# A minibinder for an ABM domain-containing protein

The target is an ABM domain-containing protein from Bacteroidales.

Target sequence: MKKIVFPLLLGLILMAGCTHKTQTGQDDTIVIKSDMEDERTGDELKIVAIMTIKPEAIKEILPIFQTLVQGSQEEDGCISYNLHQDISDSTKFVMLEEWKSQAAIDYHNNTEHFKTFKEASKGMIERSEVSILKLVY

Starting binder: QKEQLKRKLRVLLVQKEIRKKRKEKMQQRMQQQGGSQQQQQQQLYNSLYEDDEALDEQIEEVRRQLAQ

In silico complex, binder last:
């Protein structure tokens, strides 16, 4: 059996769903579908979730995070959802999220991928801080 | 222990469901696009199918460990 398993392809598909509105130098023409789907209502919210992971749990929690990210990116109310690691502190992770509305966040909190993350990550996170933010400028 | 394996199994099963939903969405997009775009989407679909085989192997291994 061939063991070519790369999450890279998964990331491409997820990024196309959430990042399709970014215009790369590869395409000089306006993408009509992207323009039609970039309507903002003013109800959008950003989330910054900062998590300090126990050093011994980092290797184990990464695939758990991956499932959460991929599931969240498939939600209709998700504008973007990406995990980041601090470049100076390998235990510090930040989820940067954008949602269409508070209702989208409420839906997300009741998904199976969110509930599974909460259960599977038990004991792995030393602390977390969550900020829900509205655009000011 | 067994609780940790049960949690791992749940994550893998959720991942499998997410991949199934993505394949359904890709198939719908391929029906709408046609032409060379359809060929590119089919190639991406086939690559996701290869990932599913490795995922199924992981699921079966965890189930085997739980049955001990």
């Amino acid at each position: 059996m061939k063991k070519i398993v790369f999450p890279l392809l998964l990331g491409l598909i997820l990024m196309a769903g959430c990042t399709h509105k970014t215009q790369t130098g590869q395409d000089d023409t306006i993408v009509i579908k992207s323009d039609m789907e970039d309507e903002r209502t003013g109800d959008e919210l950003k989330i910054v979730a900062i998590m300090t992971i126990k050093p011994e749990a980092i290797k184990e929690i990464l695939p758990i995070f991956q499932t959460l990210v991929q599931g969240s990116q498939e939600e209709d109310g998700c504008i973007s959802y990406n995990l980041h690691q601090d470049i100076s502190d390998s235990t510090k992770f930040v989820m940067l999220e954008e949602w269409k509305s508070q209702a989208a966040i409420d839906y997300h909190n009741n998904t199976e991928h969110f509930k599974t993350f909460k259960e599977a990550s038990k004991g792995m996170i030393e602390r977390s801080e969550v900020s829900i933010l509205k655009l000011v400028y | 222990q067994k609780e940790q394996l049960k949690r791992k199994l749940r994550v893998l099963l959720v991942q499998k469901e997410i991949r199934k939903k993505r394949k359904e969405k890709m198939q719908q997009r391929m029906q709408q696009q046609g032409g060379s775009q359809q060929q590119q989407q089919q190639q991406l679909y086939n690559s996701l199918y290869e990932d599913d085989e490795a995922l199924d192997e992981q699921i079966e291994e965890v189930r085997r460990q739980l049955a001990q």

The structures and binding effects described here may be plausible, but all are computed and none is measured.

## Along the binder's first helix

The first mutant, Q15N with D51L, is a far poorer predicted binder than the starting design, which remains the template for further swaps. Binder Gln15, in the first helix, hydrogen-bonds to target Gln70, while binder Asp51, in the second, makes no steady contact. Asparagine is one methylene shorter and may not reach that partner, but the mutant cannot be placed reliably on the target, and neither swap can be blamed alone.

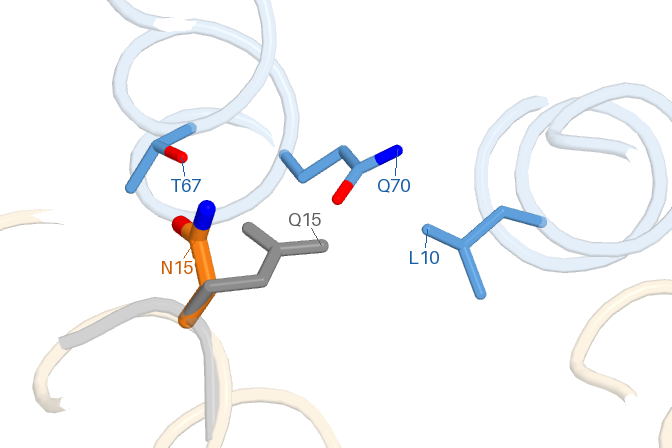
Q15N laid onto the template's pose, with the old side chain gray, the new one orange, and target residues including Thr67 and Gln70 blue. The close-ups each come from a single predicted structure, whose polar contacts are dashed; the text follows the consensus of the predictions, so the two can differ.

The combination E17K, R19N and K20A is superior by the score and becomes the template. Binder Glu17 has no steady partner, whereas Lys17 lies against target Glu112 and forms a salt bridge. Binder Val14 also gains contact with that glutamate, while binder Arg10 gives up its own bridge to it and its hydrogen bond to target Thr116. Positions 19 and 20 stay uninvolved, so the charge reversal is the likeliest contributor, though it is not isolated.

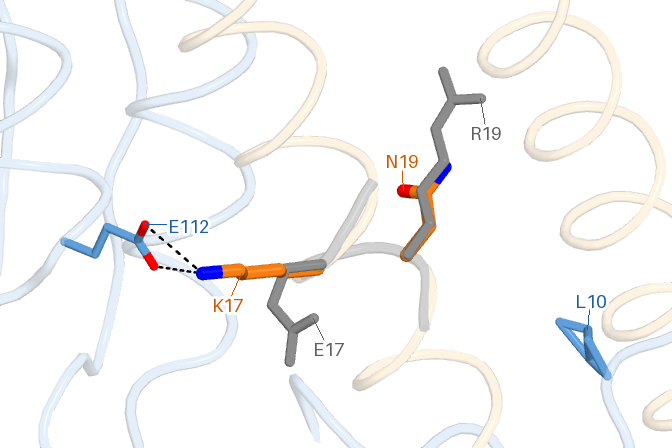
E17K and R19N, with target Leu10 and Glu112.

Pairing R7D with K25N gives a far poorer predicted binder. In the template, Arg7 grazes target Glu119 and Ala120, and binder Lys25 holds target Glu74 through a salt bridge and a hydrogen bond to its backbone. The mutant has no dependable pose, but adding an acid near one glutamate and removing the countercharge of another would plausibly hurt.

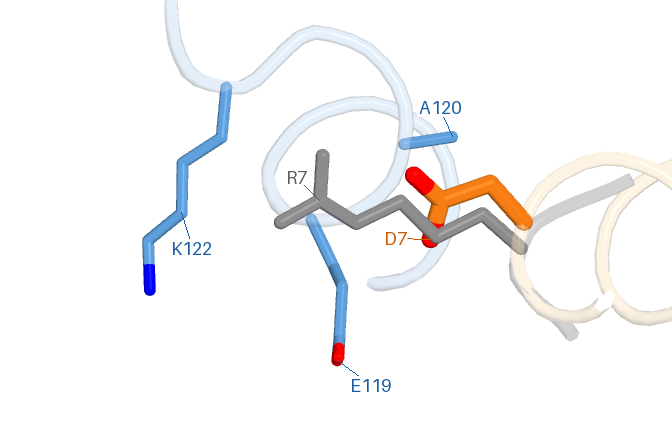
R7D laid onto the template's pose, near target Glu119, Ala120 and Lys122.

With R10L and I18V, the mutant is a better predicted binder, and both swaps carry forward. Binder Leu10 rests on target Thr116 as the arginine did, but without a charge. The smaller Val18 loses target Thr67 while keeping Gln70 and Gly71, and binder Arg22 gains a hydrogen bond to target Gln70. Compact nonpolar side chains may let the helices settle together, though the two contributions cannot be separated.

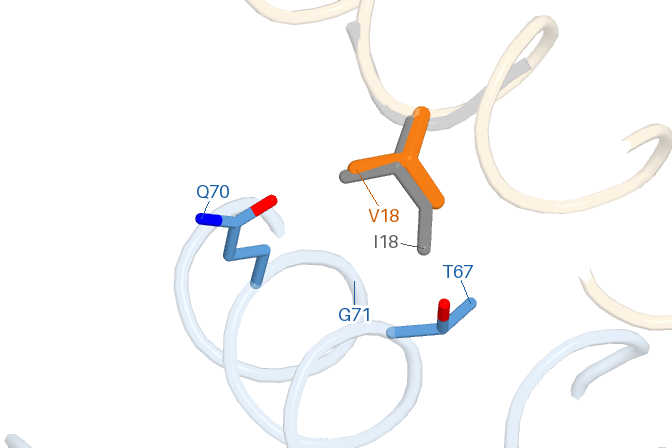
I18V against target Thr67, Gln70 and Gly71, with the old binder laid onto the new pose.

## The patch around target Thr67 and Thr116

Q15M alone is inferior by the score. Binder Gln15 now hydrogen-bonds to both Thr67 and Gln70 of the target. Methionine touches these two and Gln66 in a shifted pose, but makes neither bond. The wider packing apparently does not repay the loss of the amide.

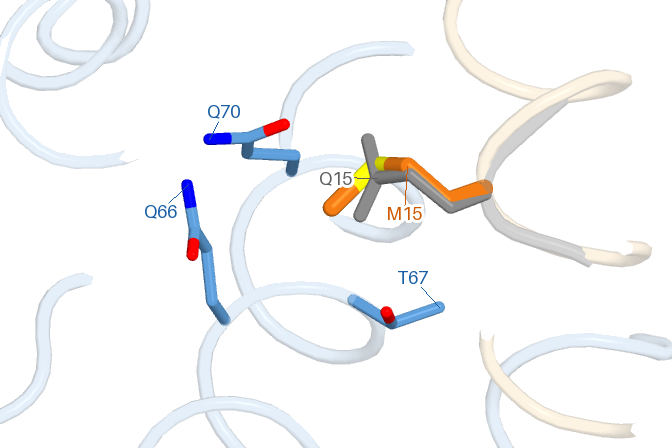
Q15M near target Gln66, Thr67 and Gln70, with the old binder laid onto the new pose.

The single swap V14T yields a better predicted binder and a new template. Threonine has nearly the shape of valine, with a hydroxyl replacing one methyl. It keeps the packing against target Thr67, His113 and Thr116, drops Glu112, and adds a hydrogen bond to Thr116, a likely source of the gain. The pose also moves: binder Leu10 reaches target Glu119, binder Lys25 settles against target Glu74, and binder Val11 leaves target Thr67.

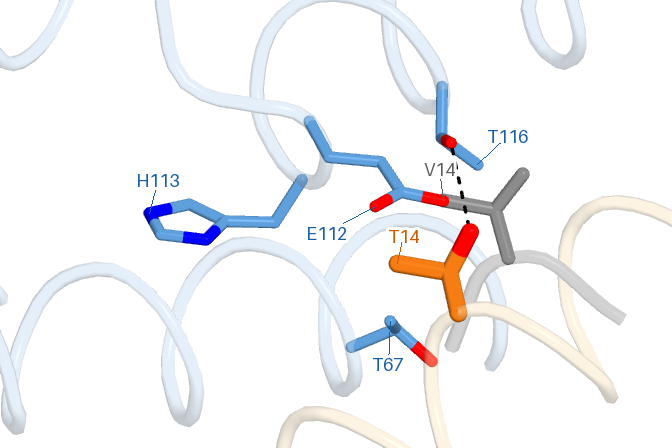
V14T among target Thr67, Glu112, His113 and Thr116.

## The periphery and the binder's second helix

M26L together with D51E is superior by the score, so the template takes both. Binder residue 26 has no steady contact before or after, and residue 51 loses only a faint touch on target Ile4. Elsewhere, binder Glu3 is no longer close to the like-charged target Glu119, and binder Arg7 comes off target Lys122. Reduced repulsion may help, but contacts at the swapped sites do not explain the result.

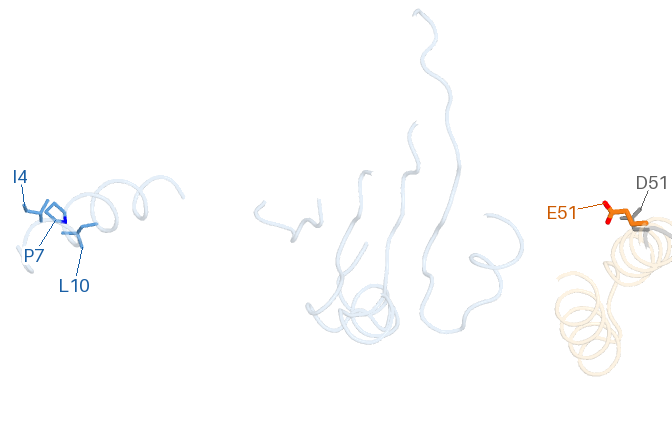
D51E, with target Ile4, Pro7 and Leu10.

The mutant carrying K6R, Q33S, L48I and E57A is a better predicted binder and replaces the template. These sites lie in the first helix (6), the loop (33) and the second helix (48 and 57), and none engages the target in either form. Binder Arg7 returns to target Lys122 despite their like charges, so the contacts offer no clear reason for the gain.

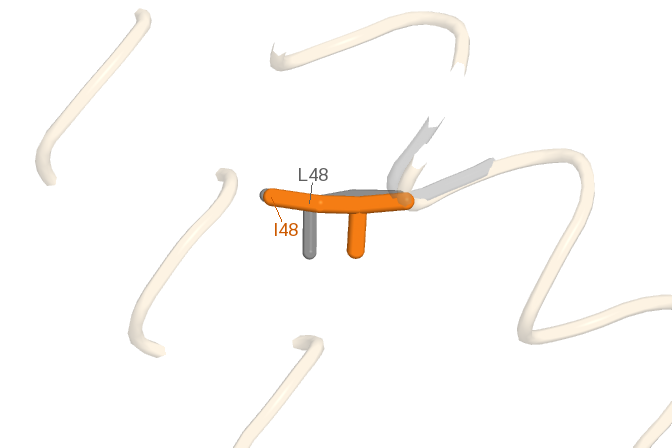
L48I, with the old binder laid onto the new pose and no target residue near enough to draw.

L44Q is about level with the template by the score and is not kept. Leu44, in the binder's second helix, leans on target Met15, a loop residue. Glutamine loses that contact and the pose shifts, which suggests this hydrophobic pairing contributes little.

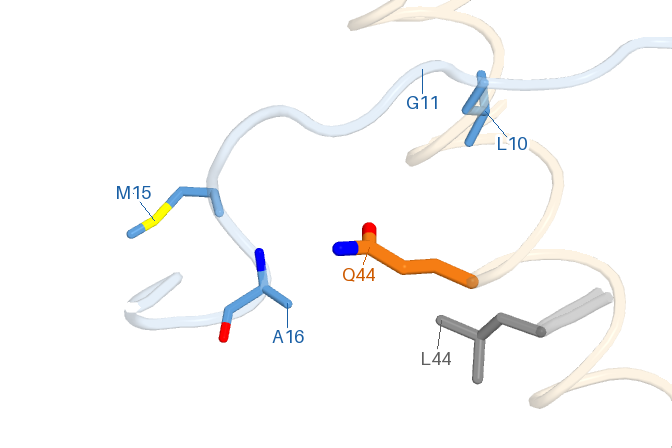
L44Q near target Leu10, Gly11, Met15 and Ala16.

## Toward target Glu74 and Met15

Combining R22Q and L44M produces a poorer predicted binder. Binder Arg22 stretches across target Gln70 and Glu74, hydrogen-bonding to the former, while glutamine reaches only Glu74. Binder Met44 just brushes target Met15. As the pose moves, target Glu74 loses binder Lys21 but gains a salt bridge from Lys25, and binder Gln4 bonds to target Glu60. Since position 44 tolerates losing its contact, the missing arginine is the stronger suspect.

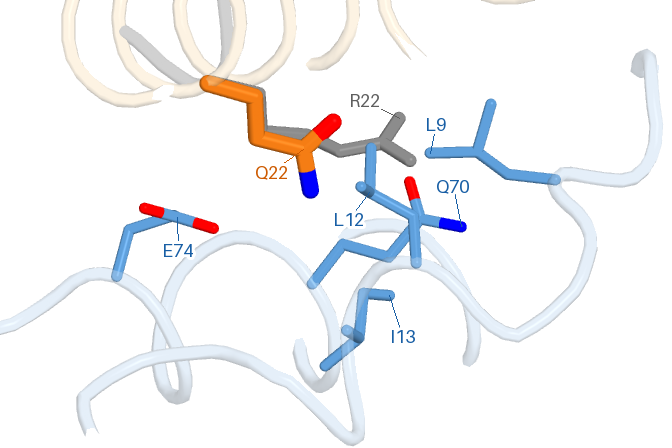
R22Q with target residues including Gln70 and Glu74, the old binder laid onto the new pose.

The triple swap R22S, R29W and L44I is inferior by the score. Binder Ser22 hydrogen-bonds to target Glu74 but loses Gln70. Binder Arg29 and Leu44 both contact target Met15, whereas the tryptophan skims target Leu14 and the isoleucine moves to target Ile13. The result again fits a need to reach Gln70, although the other swaps may share the cost.

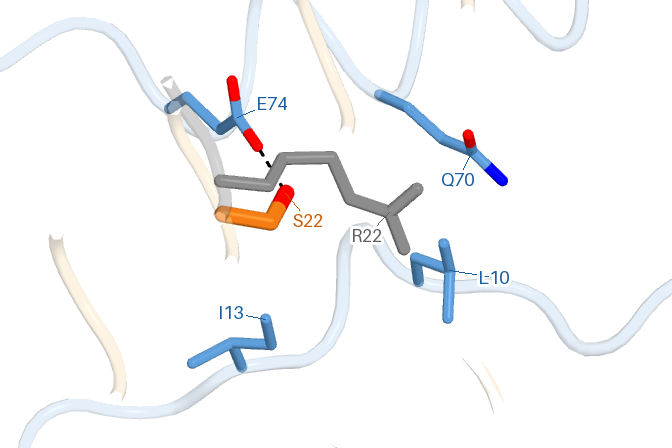
R22S, with target Leu10, Ile13, Gln70 and Glu74.

Q37E plus Q40R makes a comparable predicted binder, and the template stands. Neither second-helix position has a steady target partner before or after, so the new charges presumably face solvent.

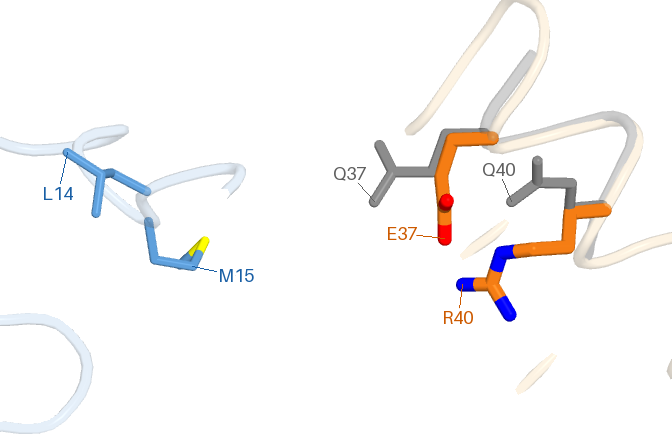
Q37E and Q40R, with target Leu14 and Met15.

## The face from target Gln70 to Glu119

A mutant with T14S, V18P and L44M is far inferior by the score. In the template, Thr14 nestles among target Thr67, His113 and Thr116, Val18 covers target Gln70 and Gly71, and Leu44 meets target Met15. No trustworthy pose emerges for the mutant. Serine removes a packing methyl, and proline lacks the backbone NH that a helix needs. A distorted binding helix is a reasonable guess, but the proline is not tested alone.

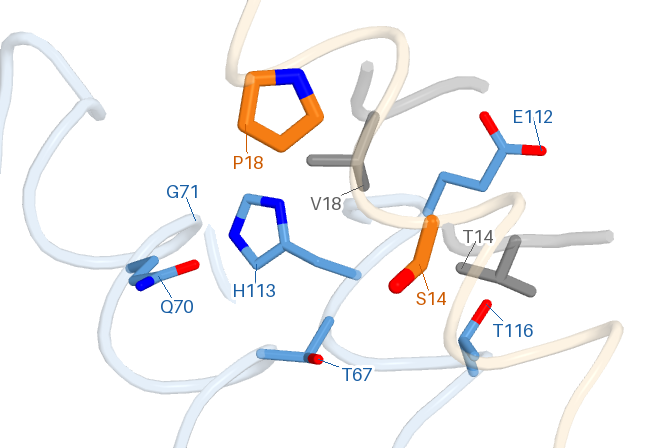
T14S and V18P, with target Thr67, Gln70, Gly71, Glu112, His113 and Thr116.

Together, K17E, N19R, R22A and R29D give a far poorer predicted binder. Binder Glu17 replaces the salt bridge to target Glu112 with a glancing contact between like charges. Ala22 loses target Gln70 and hardly reaches Glu74, Asp29 leaves target Met15, and Arg19 drops a faint contact with target Gln70. In the shifted pose, binder Arg7 loses its bridge to target Glu119 and binder Val11 leaves target Ile64. The added negative charge probably suits this acidic surface badly, though no single swap is isolated.

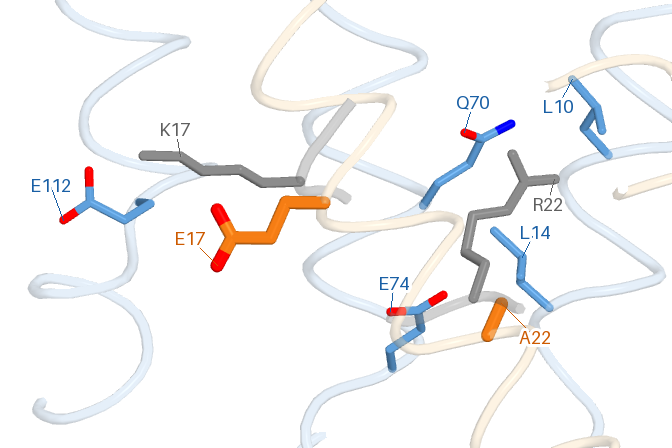
R22A and K17E, with target residues including Gln70, Glu74 and Glu112.

Q15L with Q37S is far inferior by the score. Binder Leu15 still touches target Thr67 but cannot make the glutamine's hydrogen bonds to Thr67 and Gln70. Binder Arg22 also lets go of target Gln70, and target Glu74 loses binder Lys21 while gaining a bridge from Lys25. Residue 37 stays out of contact, so the lost amide at 15 is the probable cause, consistent with Q15M.

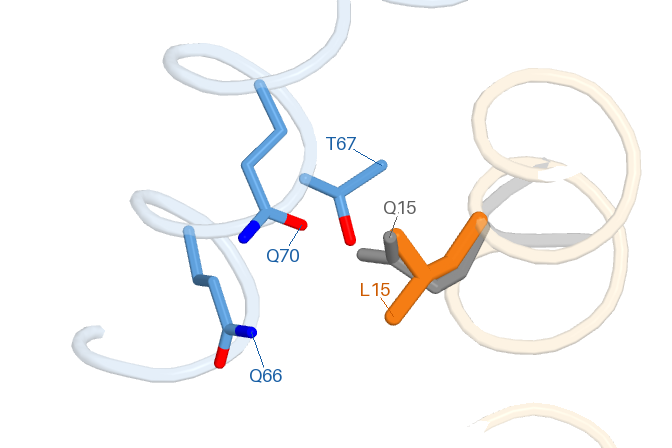
Q15L beside target Gln66, Thr67 and Gln70.

The pair L10E and L26V makes a poorer predicted binder and is not adopted. Binder Leu10 spans target Thr116 and Glu119, while glutamate keeps only Thr116, perhaps repelled by the neighboring acid. Binder Leu26 touches target Met15 in this template, and the shorter valine does not. Either loss could account for the result.

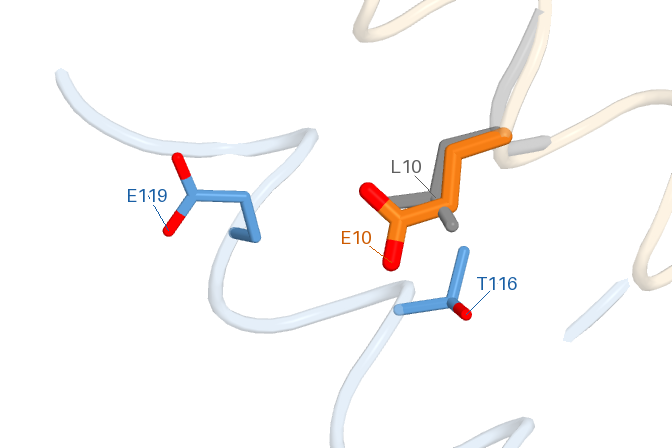
L10E beside target Thr116 and Glu119.

## The interface as a whole

The best design is the template established by K6R, Q33S, L48I and E57A, which also carries R10L, V14T, E17K, I18V, R19N, K20A, M26L and D51E. It is a far better predicted binder than the start, with a confidently modelled interface.

Final binder: QKEQLRRKLLVLLTQKKVNAKRKEKLQQRMQQSGGSQQQQQQQLYNSIYEEDEALDAQIEEVRRQLAQ

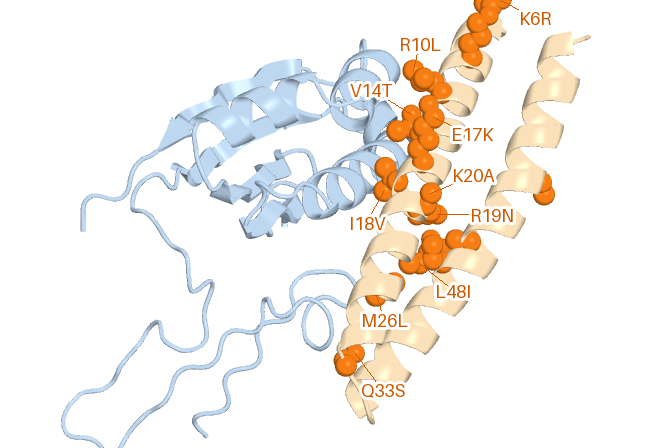
The whole final complex, with the target pale blue, the binder pale orange, and side chains that differ from the start as orange spheres.

The predictions favor an interface carried by the binder's first helix, with a polar center. Thr14 both packs and hydrogen-bonds at target Thr116, and Gln15 offers an amide to target Thr67 and Gln70. Single swaps support both choices. Around them sit nonpolar side chains: binder Leu10 on target Thr116 and Glu119, Val11 on target Ile64, and a compact Val18 over target Gln70 and Gly71.

Farther out, the predictions favor long, basic side chains, though that evidence comes from combined swaps. Binder Arg7 pairs with target Glu119, Lys17 with target Glu112, and Lys25 with target Asp76. Binder Lys21, Arg22 and Lys25 gather at target Glu74, with the arginine also reaching target Gln70. Binder Leu26, Arg29 and Leu44 meet target Met15, where Leu44 at least appears dispensable.

The predictions argue against acids facing the target's glutamates, a hydrophobic residue at binder position 15, a shorter side chain at 22, and proline within the binding helix.